# Side-chain replacements in a minibinder against a bacterial Mth938-like domain-containing protein

A surface that mixes apolar and charged groups poses a problem of balance: a binder has to cover the apolar side chains while leaving nearby charges with a partner or with access to water. The site considered here, on a bacterial Mth938-like domain-containing protein, is such a surface. Its helix, strands and loops place leucine, isoleucine and methionine among acidic and basic residues.

The target sequence is: MILSEDHSDATYQIQSVSAQAIKINNKTYSHSLIISPEKLIPDWHPTSLDTLTDEDLLLFLAFNTDIILLGTGARSIIPPTKKLACLLEKQFHIECMNTAAACRTYTLLISEGRKVVAGLII

The starting binder, a helical design of 65 residues, is: MTKDELIELFFKARLKMPNSSPEKIAEAVKKSLSKKQIESVKKKGKYYLFFLSTLFKKFYKLINQ

Modelled complex:
């Protein structure tokens, strides 16, 4: 698997979200992505919850955060426990919600100084 | 009332009240909800992200008084 990583001296902030796109630090992204304050992966593989793999989820472990958010797309979907097992077996908790809610929760948590990573399916 | 709908209300309240304390924002959100909506959130409270955010924690405390 080959992924791009983007890094910035400025904190990655979500400026807006729509059904098809997310604006981050004045750039618009129309693909699923992983975002944290320090690192952005703009070409994350899943296009829906159904296409989400263990390999996709295990990328979150490289971010060294306290909080993992999953934006499940336009609709809020609760994944079966079996789908999240690779993280749960390692005692990582992941909070699932629709992508717009995940963007807003990310923004709130970084404003409170929390260490958060969000995987956002578009 | 869903978790996603409640998150939207908090976000909108923060935008309308940018200089207000978390306590005042939480009060404003509580006032905007019906008694039935508050009871729905109380019943679902353990499944919400209330423990992750200071604003959500203050709101959850307020509705459980």
């Amino acid at each position: 698997m080959i992924l791009s990583e983007d890094h910035s001296d400025a904190t990655y902030q979500i400026q807006s979200v729509s059904a098809q796109a997310i604006k981050i630090n004045n750039k618009t992204y129309s693909h699923s992505l992983i975002i944290s304050p320090e690192k952005l992966i703009p070409d994350w593989h899943p296009t829906s919850l159904d296409t989400l793999t263990d390999e996709d989820l295990l990328l979150f472990l490289a971010f060294n955060t306290d909080i993992i958010l999953l934006g499940t797309g336009a609709r809020s979907i609760i994944p079966p426990t079996k789908k999240l097992a690779c993280l749960l077996e390692k005692q990582f908790h992941i909070e699932c919600m629709n992508t717009a809610a995940a963007c807003r929760t990310y923004t709130l948590l970084i404003s409170e100084g929390r260490k958060v990573v969000a995987g956002l399916i578009i | 009332m869903t978790k996603d709908e409640l998150i939207e209300l908090f976000f909108k309240a923060r935008l309308k009240m940018p200089n207000s304390s978390p306590e005042k924002i939480a009060e404003a959100v509580k006032k905007s909800l019906s008694k039935k909506q508050i009871e729905s959130v109380k019943k679902k409270g353990k499944y919400y992200l209330f423990f992750l955010s200071t604003l959500f924690k203050k709101f959850y405390k307020l509705i459980n008084q």

All structures and effects on binding described here come from computation, and none has been measured. Each round modifies the best design so far, called the reference, and is compared with it.

Round 1. The replacement D4E lengthens an acidic side chain in binder helix 1. The starting design cannot be placed reliably on the target, so D4 has no assignable contacts. The modelled interface improves, and the variant becomes the reference. E4 hydrogen-bonds to target S76 and lies against M97 and A101. The extra methylene may help it reach a polar partner while covering apolar surface.

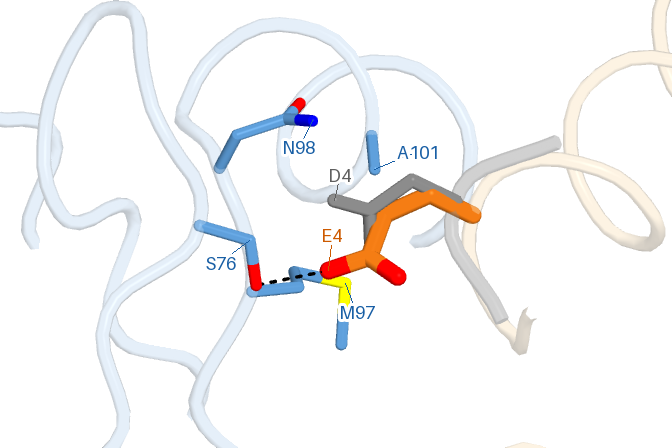
D4E is shown with target S76, M97, N98 and A101, with the old side chain gray, the new one orange and target residues blue. Dashes in these pictures mark polar contacts in a single prediction; only those that persist from model to model count as bonds in the text.

Round 2. L52Y in binder helix 4 is paired with K58E in helix 5. L52 touches target I67 and hydrogen-bonds through its backbone to target R114, whereas K58 has no persistent partner. The pair is predicted to improve binding and is kept. Y52 retains both contacts and also reaches target D66, while binder E4, I7 and Y48 gain contacts with target N98, M97 and H93, respectively. The broader aromatic side chain is a plausible cause, although this round does not separate the replacements.

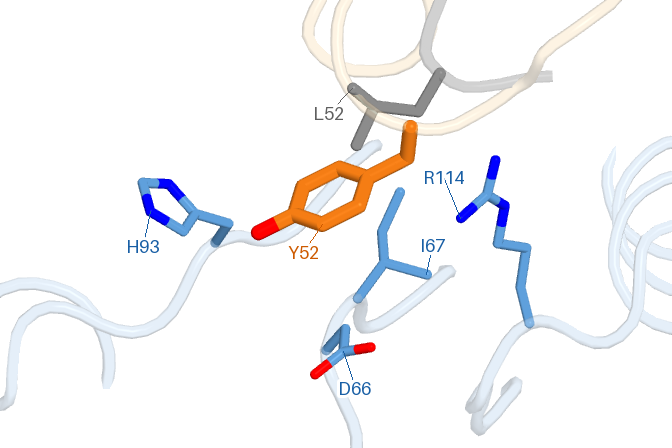
L52Y is shown with target D66, I67, H93 and R114.

Round 3. F10A removes a ring in binder helix 1 that only grazes target L108. The result is a predicted gain, and A10 is carried forward. The alanine makes no lasting contact, but binder L55 and F56 now rest on L108, while R14 ceases to. Removing the bulky ring may let helix 5 settle against the target helix.

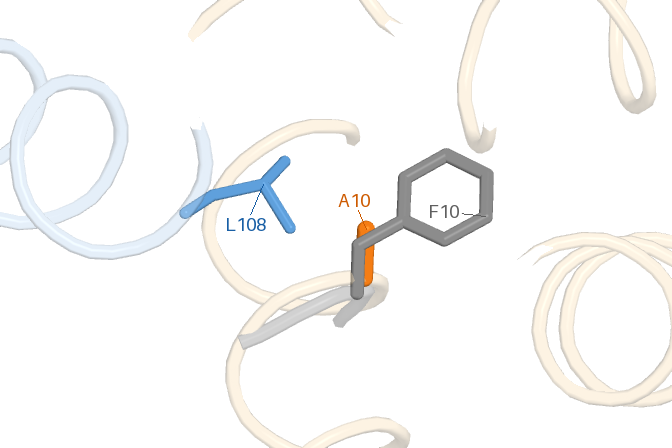
F10A is shown beside target L108.

Round 4. F11Q and Y48S exchange two binder aromatics for smaller polar residues. F11 in helix 1 lies against target R104 and T107, while Y48 in helix 4 touches target H93 and I94 and forms a backbone hydrogen bond to E95. The variant ranks far lower and is dropped. Q11 touches and hydrogen-bonds to target R104, and S48 bonds to target E95, but the other ring contacts vanish, as do several hydrogen bonds elsewhere. Polar contacts seem a poor substitute for aromatic surface at one or both positions.

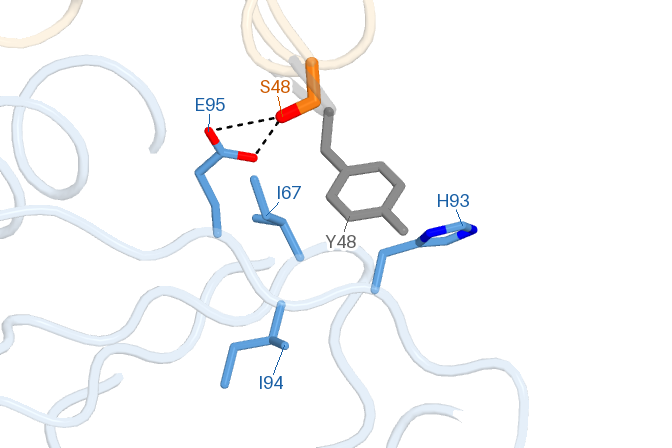
Y48S is shown with target I67, H93, I94 and E95.

Round 5. A13E adds a negative charge in binder helix 1, where A13 has no regular contact with the target. Predicted binding is essentially unchanged, and the reference stands. E13 finds no partner either, which probably explains why it is tolerated despite some shifts in contacts elsewhere.

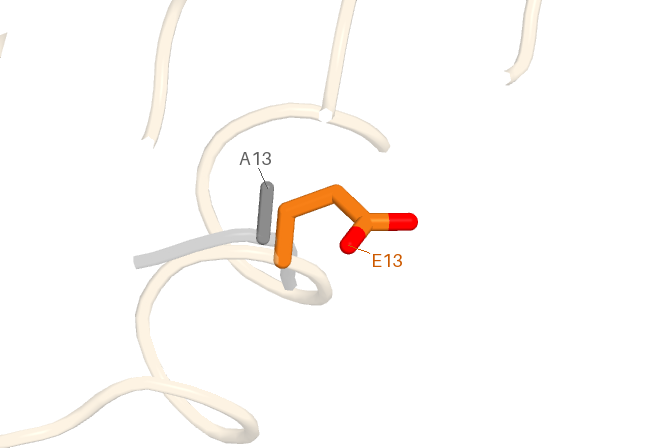
A13E is shown, with no target residue near enough to draw.

Round 6. F11Y, E23K and F51K are introduced together. Binder F11 touches target R104 and T107, while E23 in helix 2 and F51 in helix 4 have no consistent target partners. This variant ranks higher, and all three replacements enter the reference. Y11 extends its contact to target L108, and neither lysine engages the target. Elsewhere, binder K3 meets target M97, R14 returns to L108 as L55 leaves it, and Y52 hydrogen-bonds to target D66, although E4 loses its bond to target N98. The gain cannot be assigned to any one replacement.

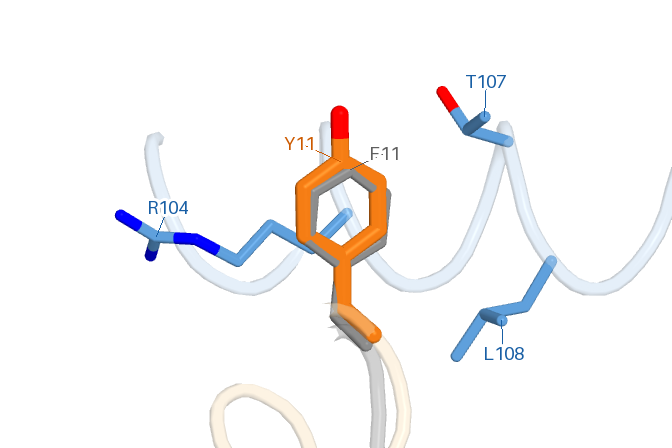
F11Y is shown with target R104, T107 and L108.

Round 7. K3Q, I7T and Y11F all alter binder helix 1. K3 forms a salt bridge with target E95, bonds to the C96 backbone and shares M97 with binder I7, while Y11 covers target R104, T107 and L108. A large predicted loss follows, and the set is discarded. Q3 disengages, T7 only brushes target T105, and F11 no longer reaches L108. Losing both the charge pair and the apolar cover on M97 is a likely explanation.

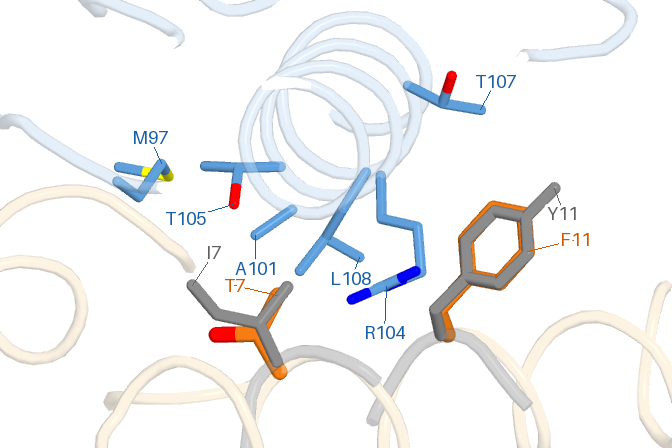
Y11F and I7T are shown with target M97, A101, R104, T105, T107 and L108.

Round 8. F50L shrinks a residue of binder helix 4 that has no sustained target contact. The modelled interface deteriorates, so F50 stays. L50 also lacks a partner, yet binder I7 leaves target M97 and Y48 leaves target I67 and H93. Direct contacts do not explain the result, but the phenylalanine may support the binder's own fold.

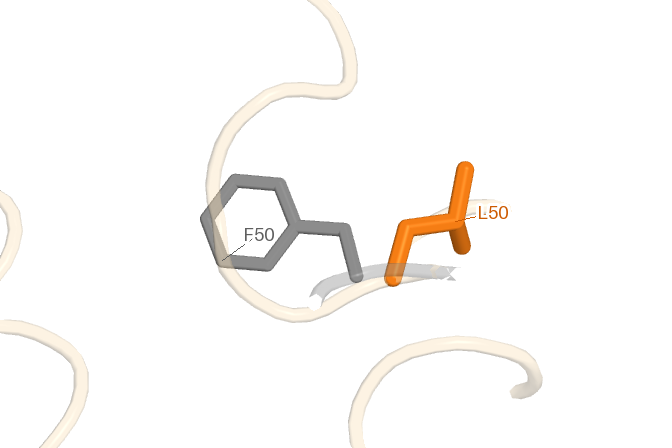
F50L is shown, with no target residue within drawing distance.

Round 9. R14D reverses a charge in binder helix 1, where R14 lies on target L108 and hydrogen-bonds to S111. The replacement is predicted to impair binding severely and is not kept. No dependable bound arrangement emerges, so the contacts of D14 are unknown. Aspartate is probably too short to do the work of arginine, and it may be repelled by target E112.

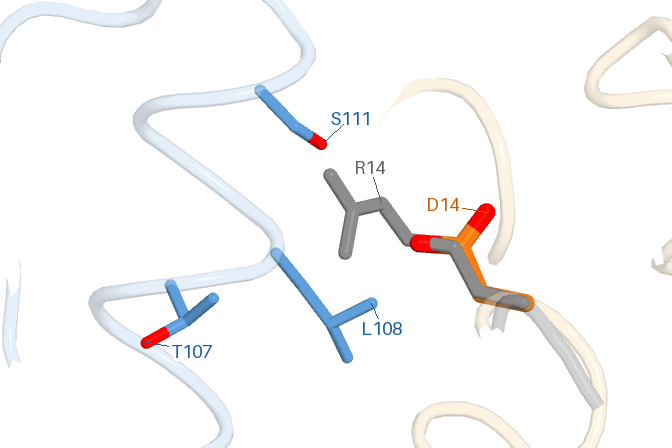
R14D is overlaid on the reference pose, with target T107, L108 and S111.

Round 10. Y11F alone removes the hydroxyl from the binder ring that spans target R104, T107 and L108. The variant ranks about level with the reference, which retains Y11. F11 keeps R104 and T107 but not L108. Among other shifts, binder E8 gains a salt bridge with target R104 and Y52 loses its hydrogen bond to target D66. The hydroxyl at position 11 appears dispensable, which points to K3Q, I7T or both as the main cost in round 7.

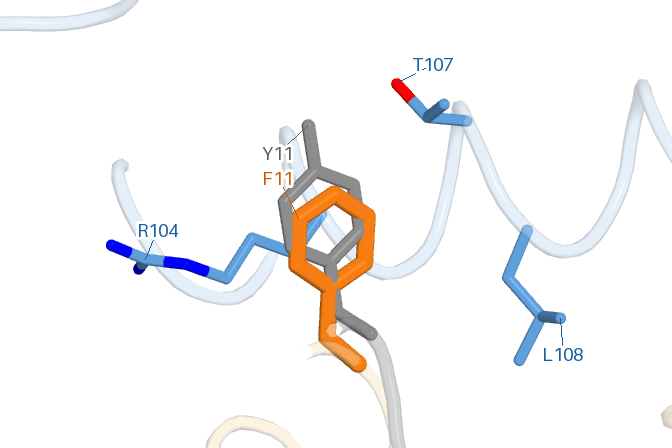
Y11F is shown with target R104, T107 and L108.

Round 11. K3F and Y52W place larger aromatics in binder helices 1 and 4. K3 engages target E95, C96 and M97, while Y52 sits among target D66, I67, L109 and R114, hydrogen-bonding to D66, R114 and the K115 backbone. The modelled interface deteriorates sharply, and neither replacement is retained. F3 merely skims M97. W52 keeps D66, I67 and the backbone bond to R114, but loses the other hydrogen bonds and L109. Added bulk apparently fails to make up for the lost polar contacts, though the share of each replacement is unknown.

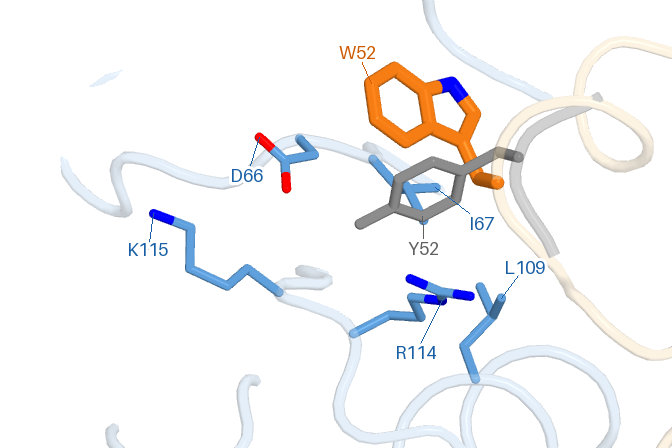
Y52W is shown with target D66, I67, L109, R114 and K115.

Round 12. E4D, Y11F and Y52L restore three of the binder's starting residues. E4 contacts target S76, M97 and A101, Y11 lies along the target helix, and Y52 bridges the target loops bearing D66 and R114. The combination ranks far below the reference and is set aside. D4 keeps the partners of E4 and adds target N98, F11 loses L108, and L52 holds only I67 and the backbone bond to R114. Position 52 is the likeliest source of the loss, although round 1 suggests that D4 also contributes despite its contacts.

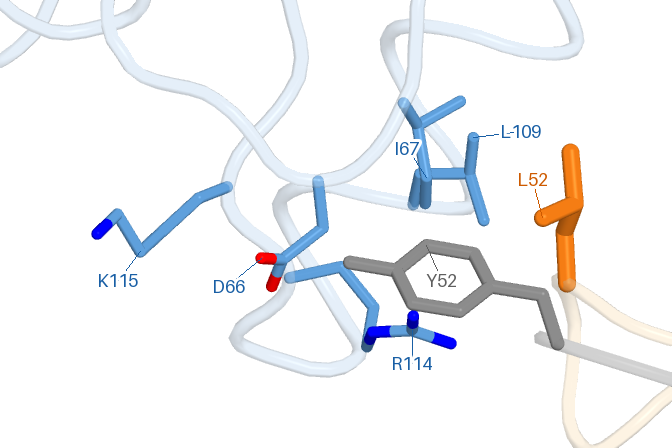
Y52L is shown with target D66, I67, L109, R114 and K115.

Round 13. Y52Q substitutes a flexible amide for the binder ring that contacts target D66, I67, L109, R114 and K115. The outcome is a predicted loss, and Y52 remains. Q52 touches only I67, which binder Y48 now leaves. The capacity to hydrogen-bond seems insufficient here without a rigid ring to fill the space and position the polar group.

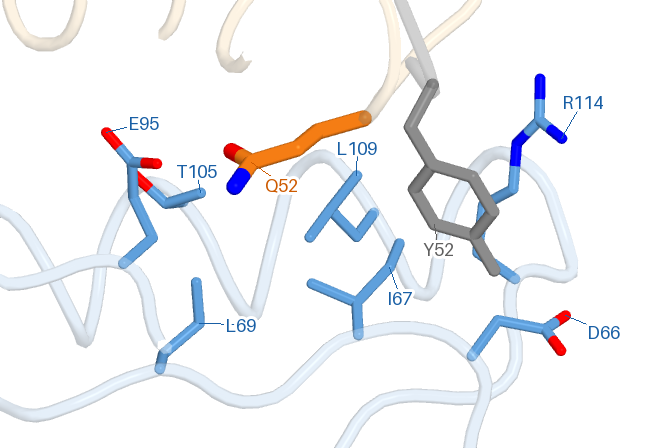
Y52Q is shown with target D66, I67, L69, E95, T105, L109 and R114.

Round 14. Y47A truncates a binder loop residue that rests against target E95. This is predicted to impair binding, so the reference is unchanged. A47 falls out of contact, and binder K3, Y11 and Y48 lose their packing against target M97, L108 and I67, respectively. The ring may help seat the binder along the target strand.

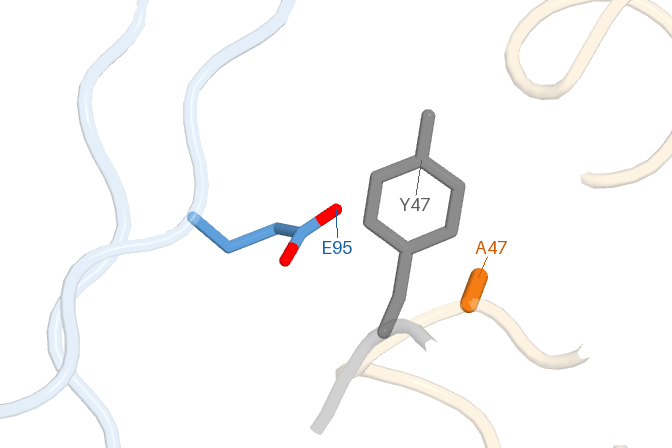
Y47A is shown beside target E95.

Round 15. E8W and A10G modify binder helix 1, where E8 lies against target R104 and A10 now lightly touches L108. The variant ranks much lower and is not carried forward. W8 and G10 keep the same partners, so their own contacts do not explain the drop, though binder K3, Y48 and L49 lose some packing. Glycine may destabilize the helix, and tryptophan removes a negative charge next to the target arginine.

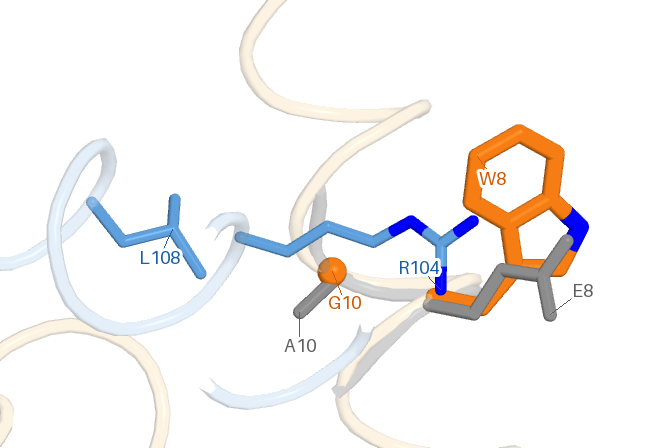
E8W and A10G are shown with target R104 and L108.

Round 16. E4L puts an apolar side chain where the binder glutamate hydrogen-bonds to target S76 and covers M97 and A101. The modelled interface deteriorates, and E4 is retained. L4 makes only glancing contact with these residues and with target N98. A branched side chain unable to accept a hydrogen bond probably fits this partly polar patch less well.

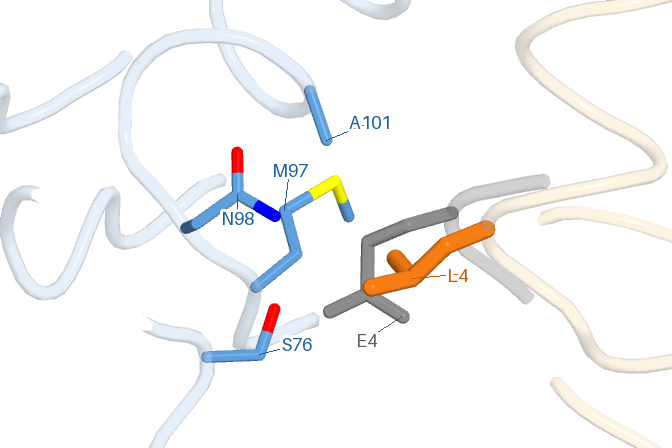
E4L is shown with target S76, M97, N98 and A101.

Round 17. K3Y is combined with S53H, in the loop after binder helix 4. K3 pairs with target E95 and contacts C96 and M97, while S53 hydrogen-bonds to target E112. The predicted loss is large, and both replacements are dropped. Y3 touches M97 and bonds to target T105, H53 lies on target L109, and binder I7 shifts from M97 toward the target helix. Each replacement gives up a link to a target glutamate, which may underlie the loss.

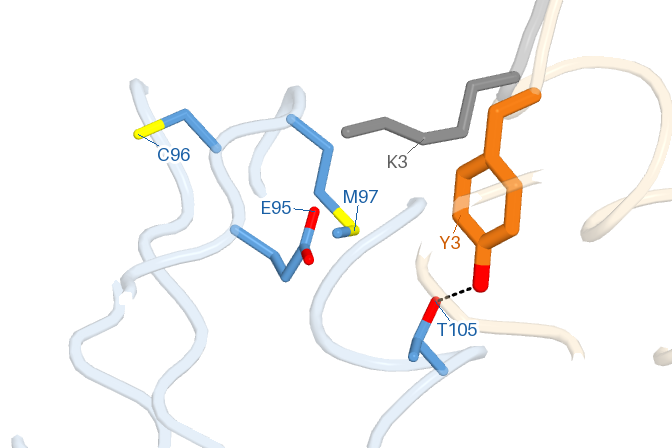
K3Y is shown with target E95, C96, M97 and T105.

Round 18. E4Q and E8Q neutralize two acids in binder helix 1, and Y48G removes a side chain from helix 4. E4 contacts target S76, M97 and A101, E8 meets target R104, and Y48 engages target I67, H93 and E95. The variant ranks far lower and is rejected. It cannot be positioned reliably on the target, so no new contacts can be described. Lost charge, lost aromatic packing and a more flexible helix could each contribute.

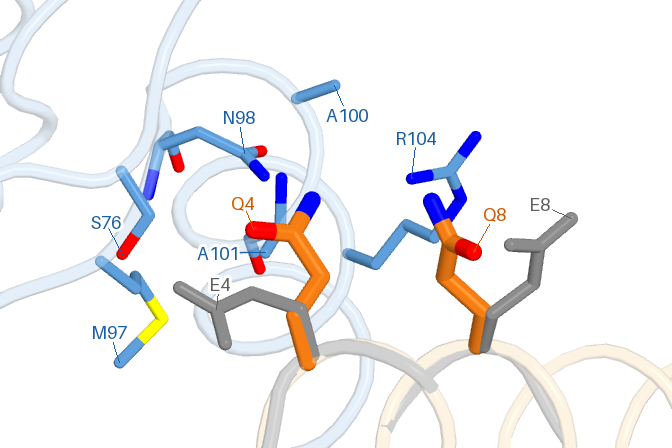
E4Q and E8Q are overlaid on the reference pose, with target S76, M97, N98, A100, A101 and R104.

The best design overall is the reference established in round 6, which carries D4E, F10A, F11Y, E23K, F51K, L52Y and K58E. It ranks far above the starting design, and its interface is predicted with confidence.

Its sequence is: MTKEELIELAYKARLKMPNSSPKKIAEAVKKSLSKKQIESVKKKGKYYLFKYSTLFKEFYKLINQ

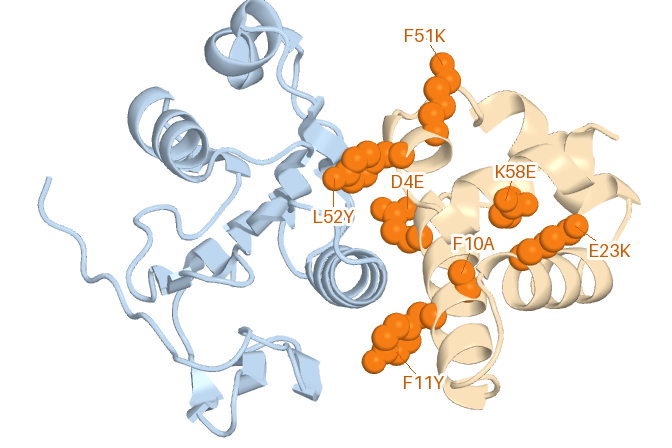
The final complex is shown with the target pale blue, the binder pale orange and the side chains that differ from the start as orange spheres.

In binder helix 1, the predictions favor long charged side chains that combine polar bonds with packing: lysine at position 3 for target E95 and M97, glutamate at 4 for target S76, and arginine at 14 for target L108 and S111. They also favor an aromatic ring at 11, either tyrosine or phenylalanine, and alanine over phenylalanine at 10. An apolar I7 and an acidic E8 complete this face, although the evidence for positions 3, 7 and 8, and for the ring at 11, comes only from combined replacements.

Around binder helix 4, the predictions favor tyrosines at 47 and probably 48, along the target strand bearing H93 and E95, and a tyrosine at 52 between target D66 and R114. Binder L49 adds apolar packing, and S53 and the backbone just after it hydrogen-bond to target E112. The models disfavor an aspartate at 14, a leucine at 4 and smaller side chains in place of these tyrosines. They also disfavor trimming F50, a residue that appears to matter without itself engaging the target.